Mutating an antibody Fv against an Enterococcus immunoglobulin-like domain

The surface that this antibody covers is a patch of strands and loops on an immunoglobulin-like domain-containing protein from Enterococcus. It is largely polar, rich in asparagine, glutamine and threonine, with a few charged and hydrophobic side chains among them.

The target sequence is: MLEAYGAVLPNEYTIGESYITGKYIGGVAKARIAINGTPQALGGTFDSGLFKYYVGANKIKIDDQVTMTAYDINNRVLESNKSIVVRNNKVGEIDG

The starting heavy and light variable domains are: VH: QVQLQQSGPGLVKPSQTLSLTCAISGDSITSTGALWNWIRQSPSRGLEWLGRIYLGENPINDYALSVKSRITINPDTSKNQFSLQLNSVTPEDTAVYYCARQNTSLKASIDIWGQGTLVTVSS VL: DIQMTQSPSSLSASVGDRVTITCRASQTIKKVLAWYQQKPGKAPKLLIYAADKLQSGVPSRFSGSGSGTDFTLTISSLQPEDFATYYCQQSAGMPTFGQGTKVEIK

In silico complex, binder last:
């Protein structure tokens, strides 16, 4: 009846950032993103309700569909397919 | 040219382990362009993804939440094959089981399916 | 999980008809959606990938459209071999399928 529990609350990802960041709750210990359905490395640092997941500056493009799956320490899925909003870091830039 | 050939028993008793094998020809199980999946189909649940492996650049082994406590998918790279083991089966696990290739060049769509294996879980 | 909802569950049509099937995702999947055809006793066959791209060997009467959450499969002129069940499927995360649309002869 009682299942392992956890979720991620990712911030919007701005193109060019090296990390996806956000908050988490419950037993999340690892995460993985999928870029247009292709899963990436299992990883991430989860500490005190905040997380960072390394992607590198050039991995994600503006039109990519990016989703995150959260795992516990035993690699059990706690939450899947959490959408990450991808945006250009040019928000508010006037001369574009 | 790429083909997936399934094998394994079609009748399994409750509480036992369902075990199937998928042989790959025309592609490599270690291809960076492919993820190797098990999917099942039943009248009550339709098409249901069970899990996958990827043995390319960033190895993964993903399982659906509904079966994660009972499922194992293992590669056999020397035979270019991968297997499904589903423990502690019940009649609810009766379905046609498919192995399938997700093609990363096609936005991870499934472009090759095995022929299907009907597995009946019954006394 | 991303839920995929197809409409209609079934339809009856005649050879030559234009057939439209829709699929809705519970969250944006942008264009990471595929359409499959399945005939009785056979495995599904890929028709459309990336929402609107025709798979090799599939007749041009099949087309797909949509992005985000709403998607459409169209058969412009139904042929006898097109009577089958059609499924949408997302791969934006862990794969999920629509419940299917059965296309029957009128």
């Amino acid at each position: 009846m009682l299942e392992a529990y956890g979720a991620v609350l990712p911030n919007e990802y701005t193109i060019g950032e090296s990390y996806i960041t956000g908050k988490y709750i419950g037993g999340v210990a690892k995460a993985r993103i999928a870029i247009n359905g292709t899963p990436q490395a299992l990883g991430g640092t989860f500490d005190s309700g905040l997380f960072k997941y390394y992607v590198g500056a050039n991995k994600i493009k503006i039109d990519d569909q990016v989703t995150m799956t959260a795992y516990d320490i035993n690699n059990r899925v706690l939450e899947s397919n959490k959408s990450i909003v991808v945006r250009n870091n040019k928000v508010g830039e006037i001369d574009g | 040219q790429v083909q997936l050939q399934q094998s394994g028993p079609g009748l399994v008793k409750p509480s036992q382990t369902l075990s199937l094998t998928c042989a790959i020809s025309g592609d490599s199980i270690t291809s960076t362009g492919a993820l190797w999946n098990w999917i099942r189909q039943s009248p009550s649940r339709g098409l249901e993804w069970l899990g996958r492996i990827y043995l390319g650049e960033n190895p993964i082994n993903d399982y659906a939440l509904s079966v994660k406590s009972r499922i194992t998918i293992n590669p056999d790279t020397s035979k270019n094959q991968f297997s499904l083991q589903l423990n502690s089966v019940t009649p609810e696990d009766t379905a046609v089981y498919y192995c399938a290739r997700q093609n990363t060049s096609l936005k991870a769509s499934i472009d090759i399916w095995g022929q299907g294996t009907l597995v009946t879980v019954s006394s | 999980d991303i839920q995929m909802t197809q409409s209609p569950s079934s339809l009856s049509a005649s050879v030559g008809d234009r057939v439209t099937i829709t699929c809705r995702a519970s969250q944006t999947i942008k264009k990471v959606l595929a359409w499959y055809q399945q005939k009785p006793g056979k495995a599904p066959k890929l028709l459309i990938y990336a929402a609107d791209k025709l798979q090799s060997g599939v007749p041009s009467r099949f087309s797909g459209s949509g992005s985000g959450t709403d998607f459409t499969l169209t058969i412009s002129s139904l042929q006898p071999e097109d009577f089958a069940t059609y499924y949408c499927q997302q791969s934006a995360g862990m794969p999920t399928f629509g419940q299917g649309t059965k296309v029957e002869i009128k």

Numbering is sequential along each chain, and binder residues are marked heavy or light. At the start, the heavy chain lies over the target loop from Asn36 to Ala41 and reaches target Arg32, Tyr71 and Val77. The light chain mainly covers target Asp64, Gln65, Thr67, Ser80 and Asn81. All structures and outcomes described here are computed predictions that have not been verified by measurement. Each mutant is made from the running best, initially the starting design, and compared with it.

Light Lys30His ranks far lower than the starting design. The lysine, in CDR-L1, hydrogen bonds to the backbone of target Asp64 and lies against Asp64 and Gln65. With histidine, the model cannot place the binder reliably. A short, mostly neutral ring probably cannot replace the reach and charge of lysine beside this acidic loop.

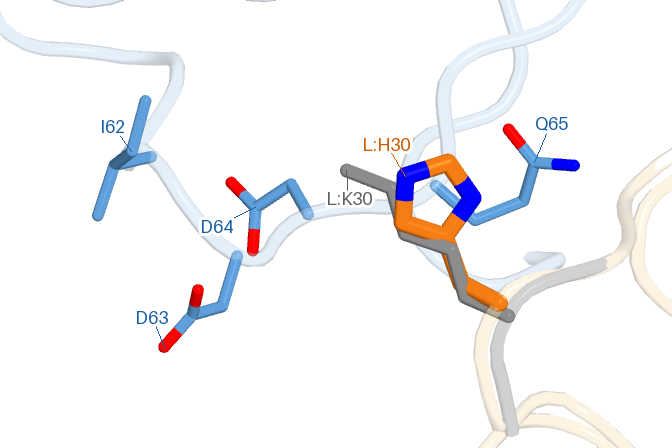
Light Lys30His beside target Ile62, Asp63, Asp64 and Gln65, with the old side chain in gray, the new one in orange and the target residues in blue. The close-ups each come from a single predicted structure, whose polar contacts are dashed; the text counts only contacts that most of the models share.

Light Gln27Arg is computed to be unfavorable. Both side chains at this CDR-L1 position hydrogen bond to the backbone of target Asn81, so the contacts do not explain the loss. Glutamine stays.

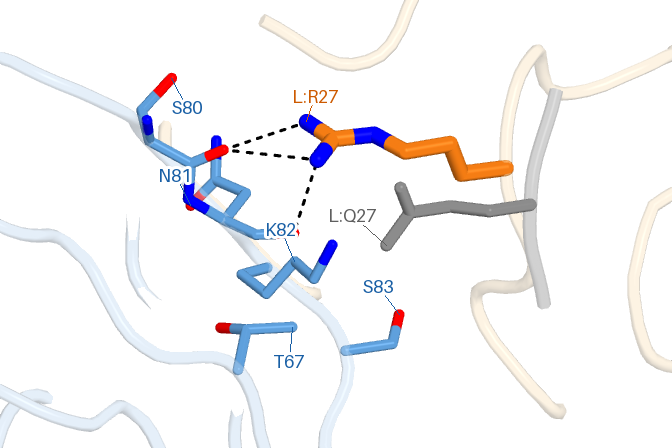
Light Gln27Arg with target Thr67 and Ser80 to Ser83.

Light Ala92Pro, in CDR-L3, scores below the running best. Alanine rests against target Gln65 while its backbone hydrogen bonds to target Thr67. The mutant has no dependable pose to inspect, but proline removes the amide hydrogen and restricts the backbone, either of which could disturb this arrangement.

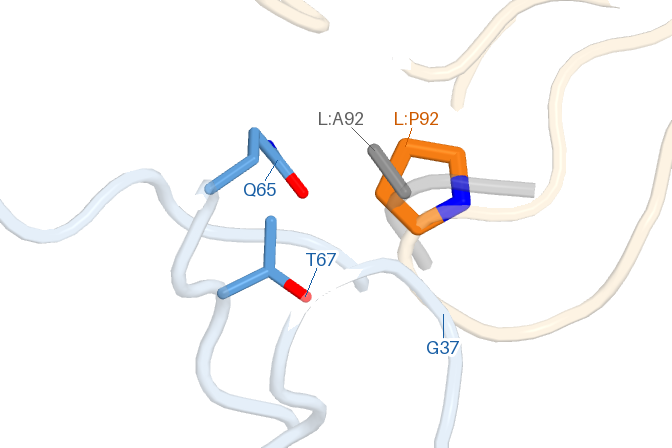
Light Ala92Pro with target Gly37, Gln65 and Thr67.

With light Val32Glu, the modelled interaction gets much weaker. This CDR-L1 valine sits against target Asn36 and Gln65, and the binder's position becomes uncertain when glutamate replaces it. A likely reason is the cost of taking a charged group out of water into a space suited to a small nonpolar side chain.

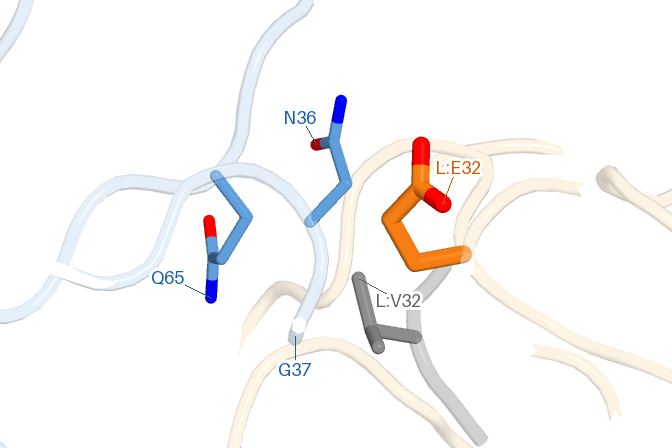
Light Val32Glu with target Asn36, Gly37 and Gln65.

The double mutant heavy Leu35Arg/light Thr28Ser is a large predicted loss. The leucine, in CDR-H1, makes a nonpolar contact with target Pro39, and the threonine, in CDR-L1, hydrogen bonds through its backbone to target Gln65. No trustworthy complex emerges for the mutant. A charge beside the proline ring is a plausible cause, but the two mutations are not tested separately.

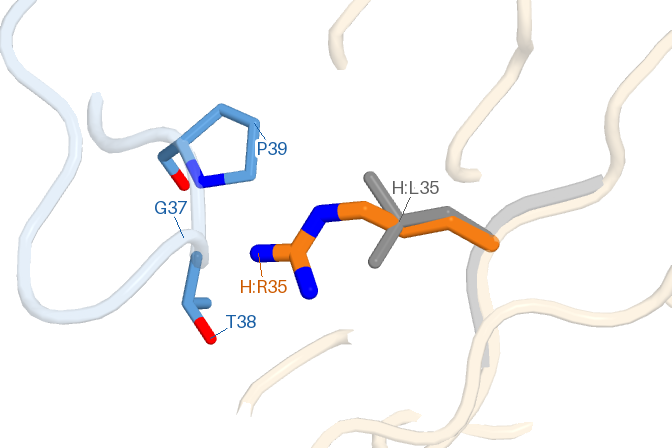
Heavy Leu35Arg, laid onto the earlier design's pose, with target Gly37, Thr38 and Pro39.

Light Ile29Leu ranks higher and becomes the running best. Either side chain only grazes target Gln65, and the contacts that change lie elsewhere. Light Asp1 gains a backbone-to-backbone hydrogen bond with target Ser80 and a hydrogen bond to target Asn81, and light Gln27 gains one to the backbone of target Ser83. Light Lys30 stops packing against target Asp64. The leucine probably acts indirectly, adjusting how CDR-L1 and the nearby chain terminus meet the target.

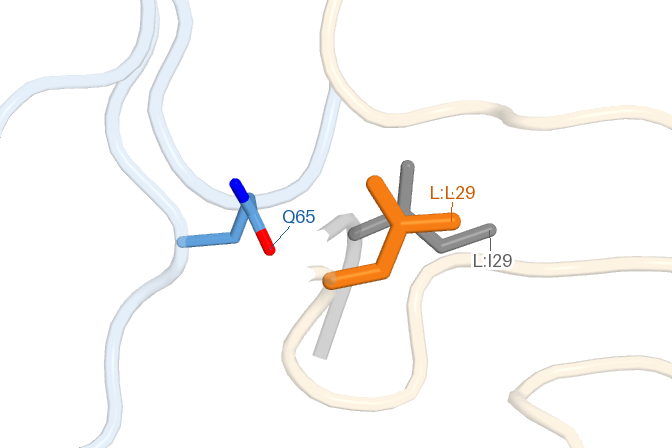
Light Ile29Leu with target Gln65.

Light Gln90Lys scores far below the running best. The glutamine, in CDR-L3, makes only marginal contact with target Asn81, yet the model finds no convincing placement for the mutant. Glutamine here commonly supports the shape of CDR-L3 in antibodies, so the damage may be internal to the binder.

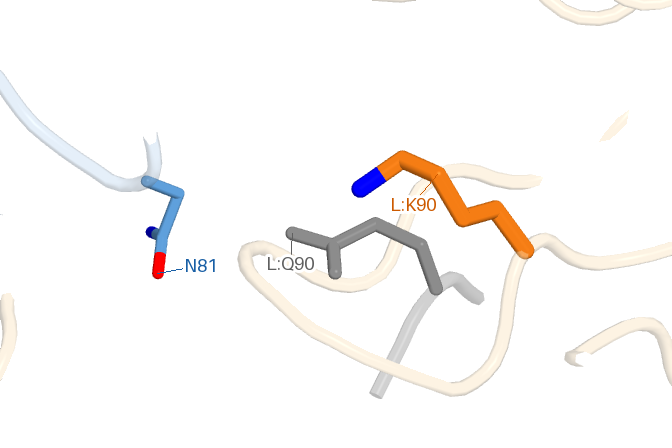
Light Gln90Lys with target Asn81.

Light Ala92Thr gives a predicted loss. Threonine keeps both the packing against target Gln65 and the backbone hydrogen bond to target Thr67, and light Met94 gains contact with target Ser80. However, heavy Asp62 loses its salt bridge to target Arg32, and the recently gained bonds from light Asp1 to target Ser80 and from light Gln27 to target Ser83 disappear. The branched side chain may shift the whole binder a little. Proline also fares worse here, which suggests that the site suits a small residue with an ordinary backbone.

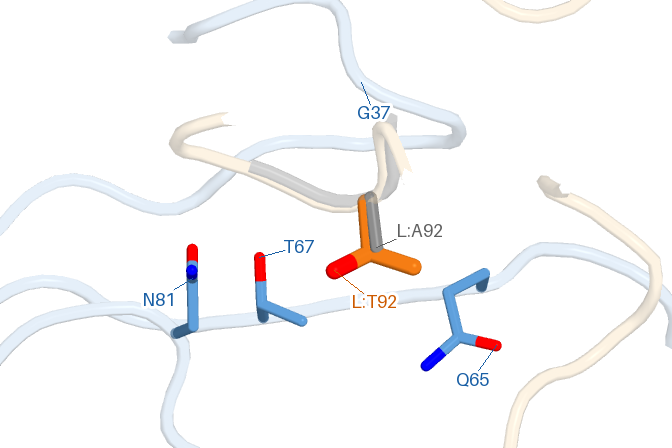
Light Ala92Thr with target Gly37, Gln65, Thr67 and Asn81.

Heavy Ile60His/light Met94Trp is computed to be favorable, and both mutations are carried forward. In CDR-H2, histidine lies against target Arg32 and Pro39, as isoleucine does. In CDR-L3, methionine touches target Thr69 and forms a backbone hydrogen bond to Asn81, whereas tryptophan spreads across target Val77, Ser80 and Asn81. Heavy Thr104 picks up contact with target Thr38, while heavy Asp62 loses its bonds to target Arg32 and Tyr71 and heavy Leu65 leaves target Val77. The broad indole ring is an attractive explanation, although neither mutation can be credited alone.

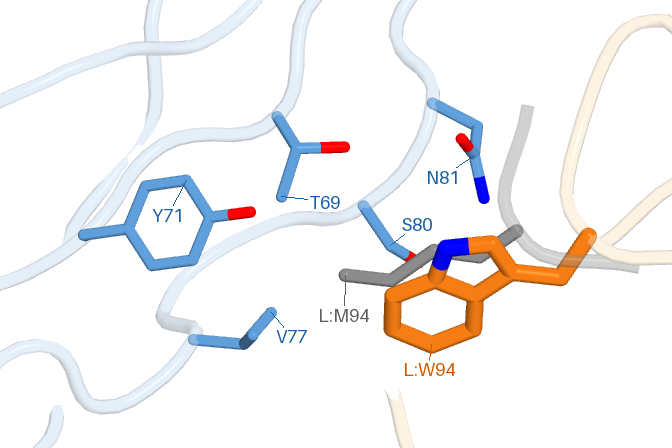
Light Met94Trp with target Thr69, Tyr71, Val77, Ser80 and Asn81.

With heavy Ala108Thr, the modelled interaction gets stronger, and this mutant becomes the running best. Alanine at this CDR-H3 position contacts only target Gly37. Threonine keeps that contact, extends to target Thr38 and hydrogen bonds to the backbone of target Asn36. A small hydroxyl-bearing side chain seems well suited to a loop whose backbone is open to close approach.

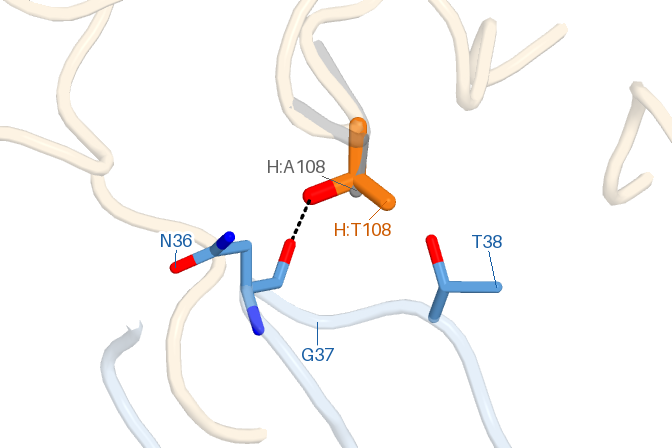
Heavy Ala108Thr with target Asn36, Gly37 and Thr38.

Heavy His60Gly/Leu106Lys scores above the running best and replaces it. Glycine gives up the histidine's packing against target Arg32 and Pro39 and only brushes the arginine. Heavy Tyr54 now lies against both of those residues, and heavy Asn58 gains contact with target Gln40, so removing a side chain may let its neighbors settle closer. Neither leucine nor lysine at heavy 106, in CDR-H3, has a lasting contact with the target, but an indirect contribution cannot be excluded.

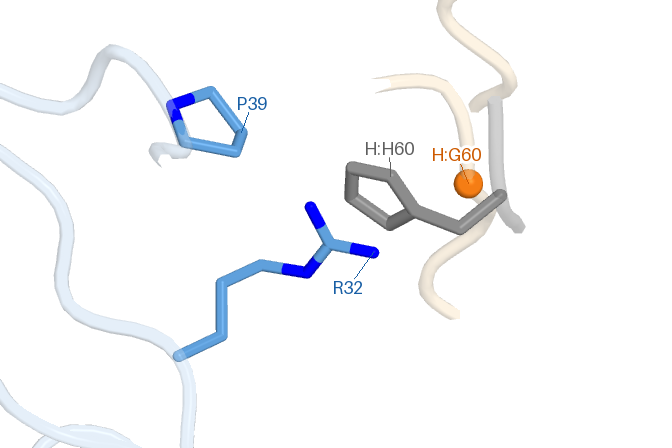
Heavy His60Gly with target Arg32 and Pro39.

Light Gly93Ser ranks about level with the running best, so glycine stays. Serine at this CDR-L3 position packs against target Asn81, which glycine hardly reaches. An added contact does not necessarily bring a predicted gain.

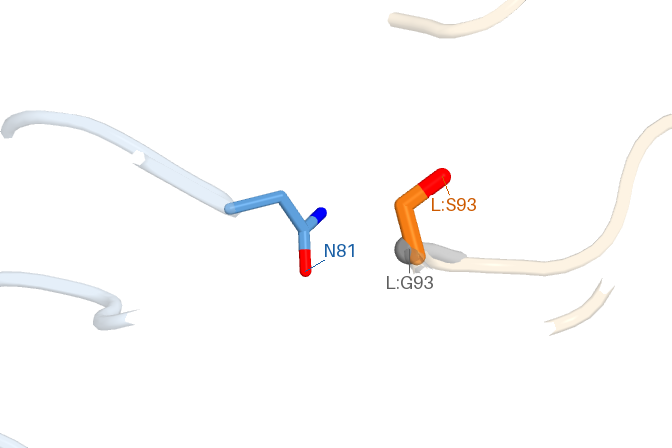
Light Gly93Ser with target Asn81.

Heavy Thr108Ser leaves the modelled interaction essentially unchanged, and threonine is retained. Serine keeps the hydrogen bond to the backbone of target Asn36 and the packing against Gly37. It trades packing against target Thr38 for a hydrogen bond to it and adds another to the Gly37 backbone. The tie suggests that the shared hydroxyl, which alanine lacks, matters more than the methyl group of threonine.

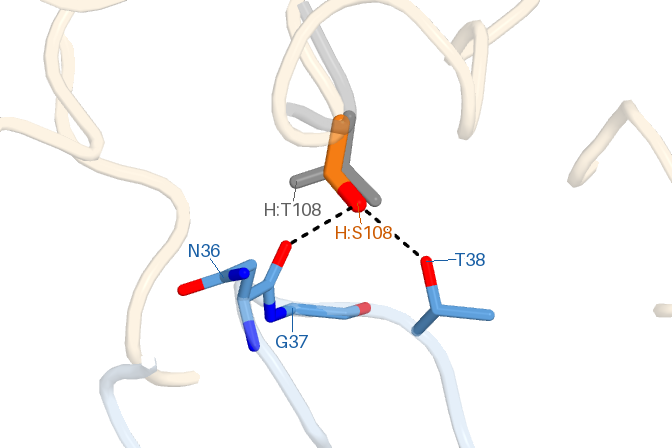
Heavy Thr108Ser with target Asn36, Gly37 and Thr38.

Light Leu29Val/Val32Phe is computed to be strongly unfavorable. In the running best, the leucine skims target Gln65 and the valine rests against target Asn36, while the mutant's contacts are too uncertain to read. Phenylalanine may be too bulky for its site, or the shorter residue at light 29 may support CDR-L1 poorly. This mutant cannot distinguish the two.

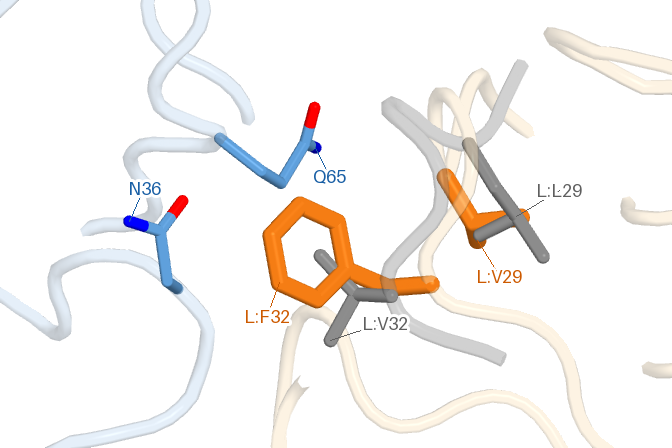
Light Leu29Val/Val32Phe with target Asn36 and Gln65.

Heavy Arg52Gly/Thr104Val ranks far lower. The arginine, in CDR-H2, lightly touches target Gly37 and Pro39, and glycine makes no steady contact. The threonine, in CDR-H3, packs against target Thr38, which valine scarcely meets. Heavy Tyr54 exchanges target Arg32 for Thr38, heavy Thr108 loses target Thr38, and light Lys30 loses its packing against target Gln65. New contacts from light Asp1 and Ile2 to target Ser80 and Asn81 evidently do not compensate. The arginine may brace the surrounding loops, or the threonine hydroxyl may be needed, and either could account for the rearrangement.

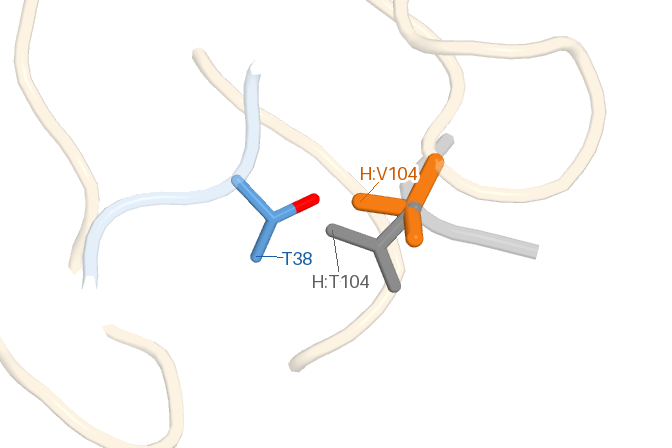
Heavy Thr104Val with target Thr38.

The best design overall carries light Ile29Leu/Met94Trp and heavy Ile60Gly/Leu106Lys/Ala108Thr. It ranks far higher than the starting design, and its interface is predicted with confidence.

Its sequences are: VH: QVQLQQSGPGLVKPSQTLSLTCAISGDSITSTGALWNWIRQSPSRGLEWLGRIYLGENPGNDYALSVKSRITINPDTSKNQFSLQLNSVTPEDTAVYYCARQNTSKKTSIDIWGQGTLVTVSS VL: DIQMTQSPSSLSASVGDRVTITCRASQTLKKVLAWYQQKPGKAPKLLIYAADKLQSGVPSRFSGSGSGTDFTLTISSLQPEDFATYYCQQSAGWPTFGQGTKVEIK

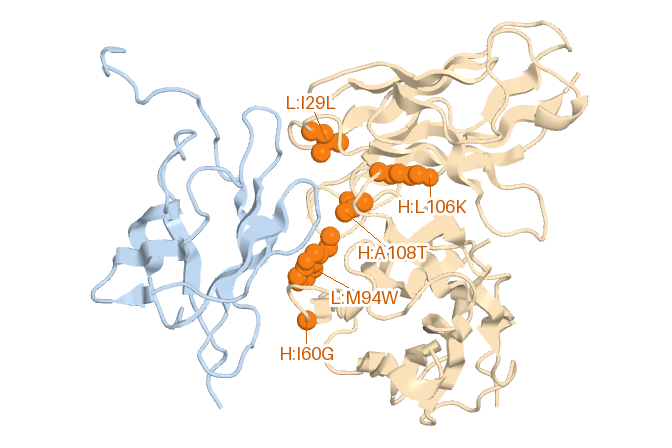
The whole final complex, with the target in pale blue, the binder in pale orange and the side chains that differ from the start as orange spheres.

Against this target, the predictions favor a binder that fits closely around two loops and the neighboring strands. On the target loop from Asn36 to Ala41, they favor a small hydroxyl side chain, threonine or serine, at heavy 108, with packing from heavy Leu35, Thr104 and Lys107 and from the compact light Val32. Target Arg32 is met by the ring of heavy Tyr54 and by backbone hydrogen bonds from heavy Asn58 and Pro59, an arrangement that glycine at heavy 60 may assist. On the acidic target loop from Ile62 to Gln65, they favor the long, positive light Lys30, supported by the backbone of light Thr28 and a small alanine at light 92, with leucine at light 29 probably shaping CDR-L1. Target Val77, Ser80 and Asn81 accommodate a broad aromatic ring at light 94, although its predicted benefit is seen only as part of a pair.

The predictions disfavor histidine at light 30, proline or threonine at light 92, and the charged replacements tried at light 27, 32 and 90. They also disfavor, as pairs, heavy Leu35Arg/light Thr28Ser, light Leu29Val/Val32Phe and heavy Arg52Gly/Thr104Val. Positions that hardly meet the target, such as light 29 and 90, deserve as much care as those in direct contact.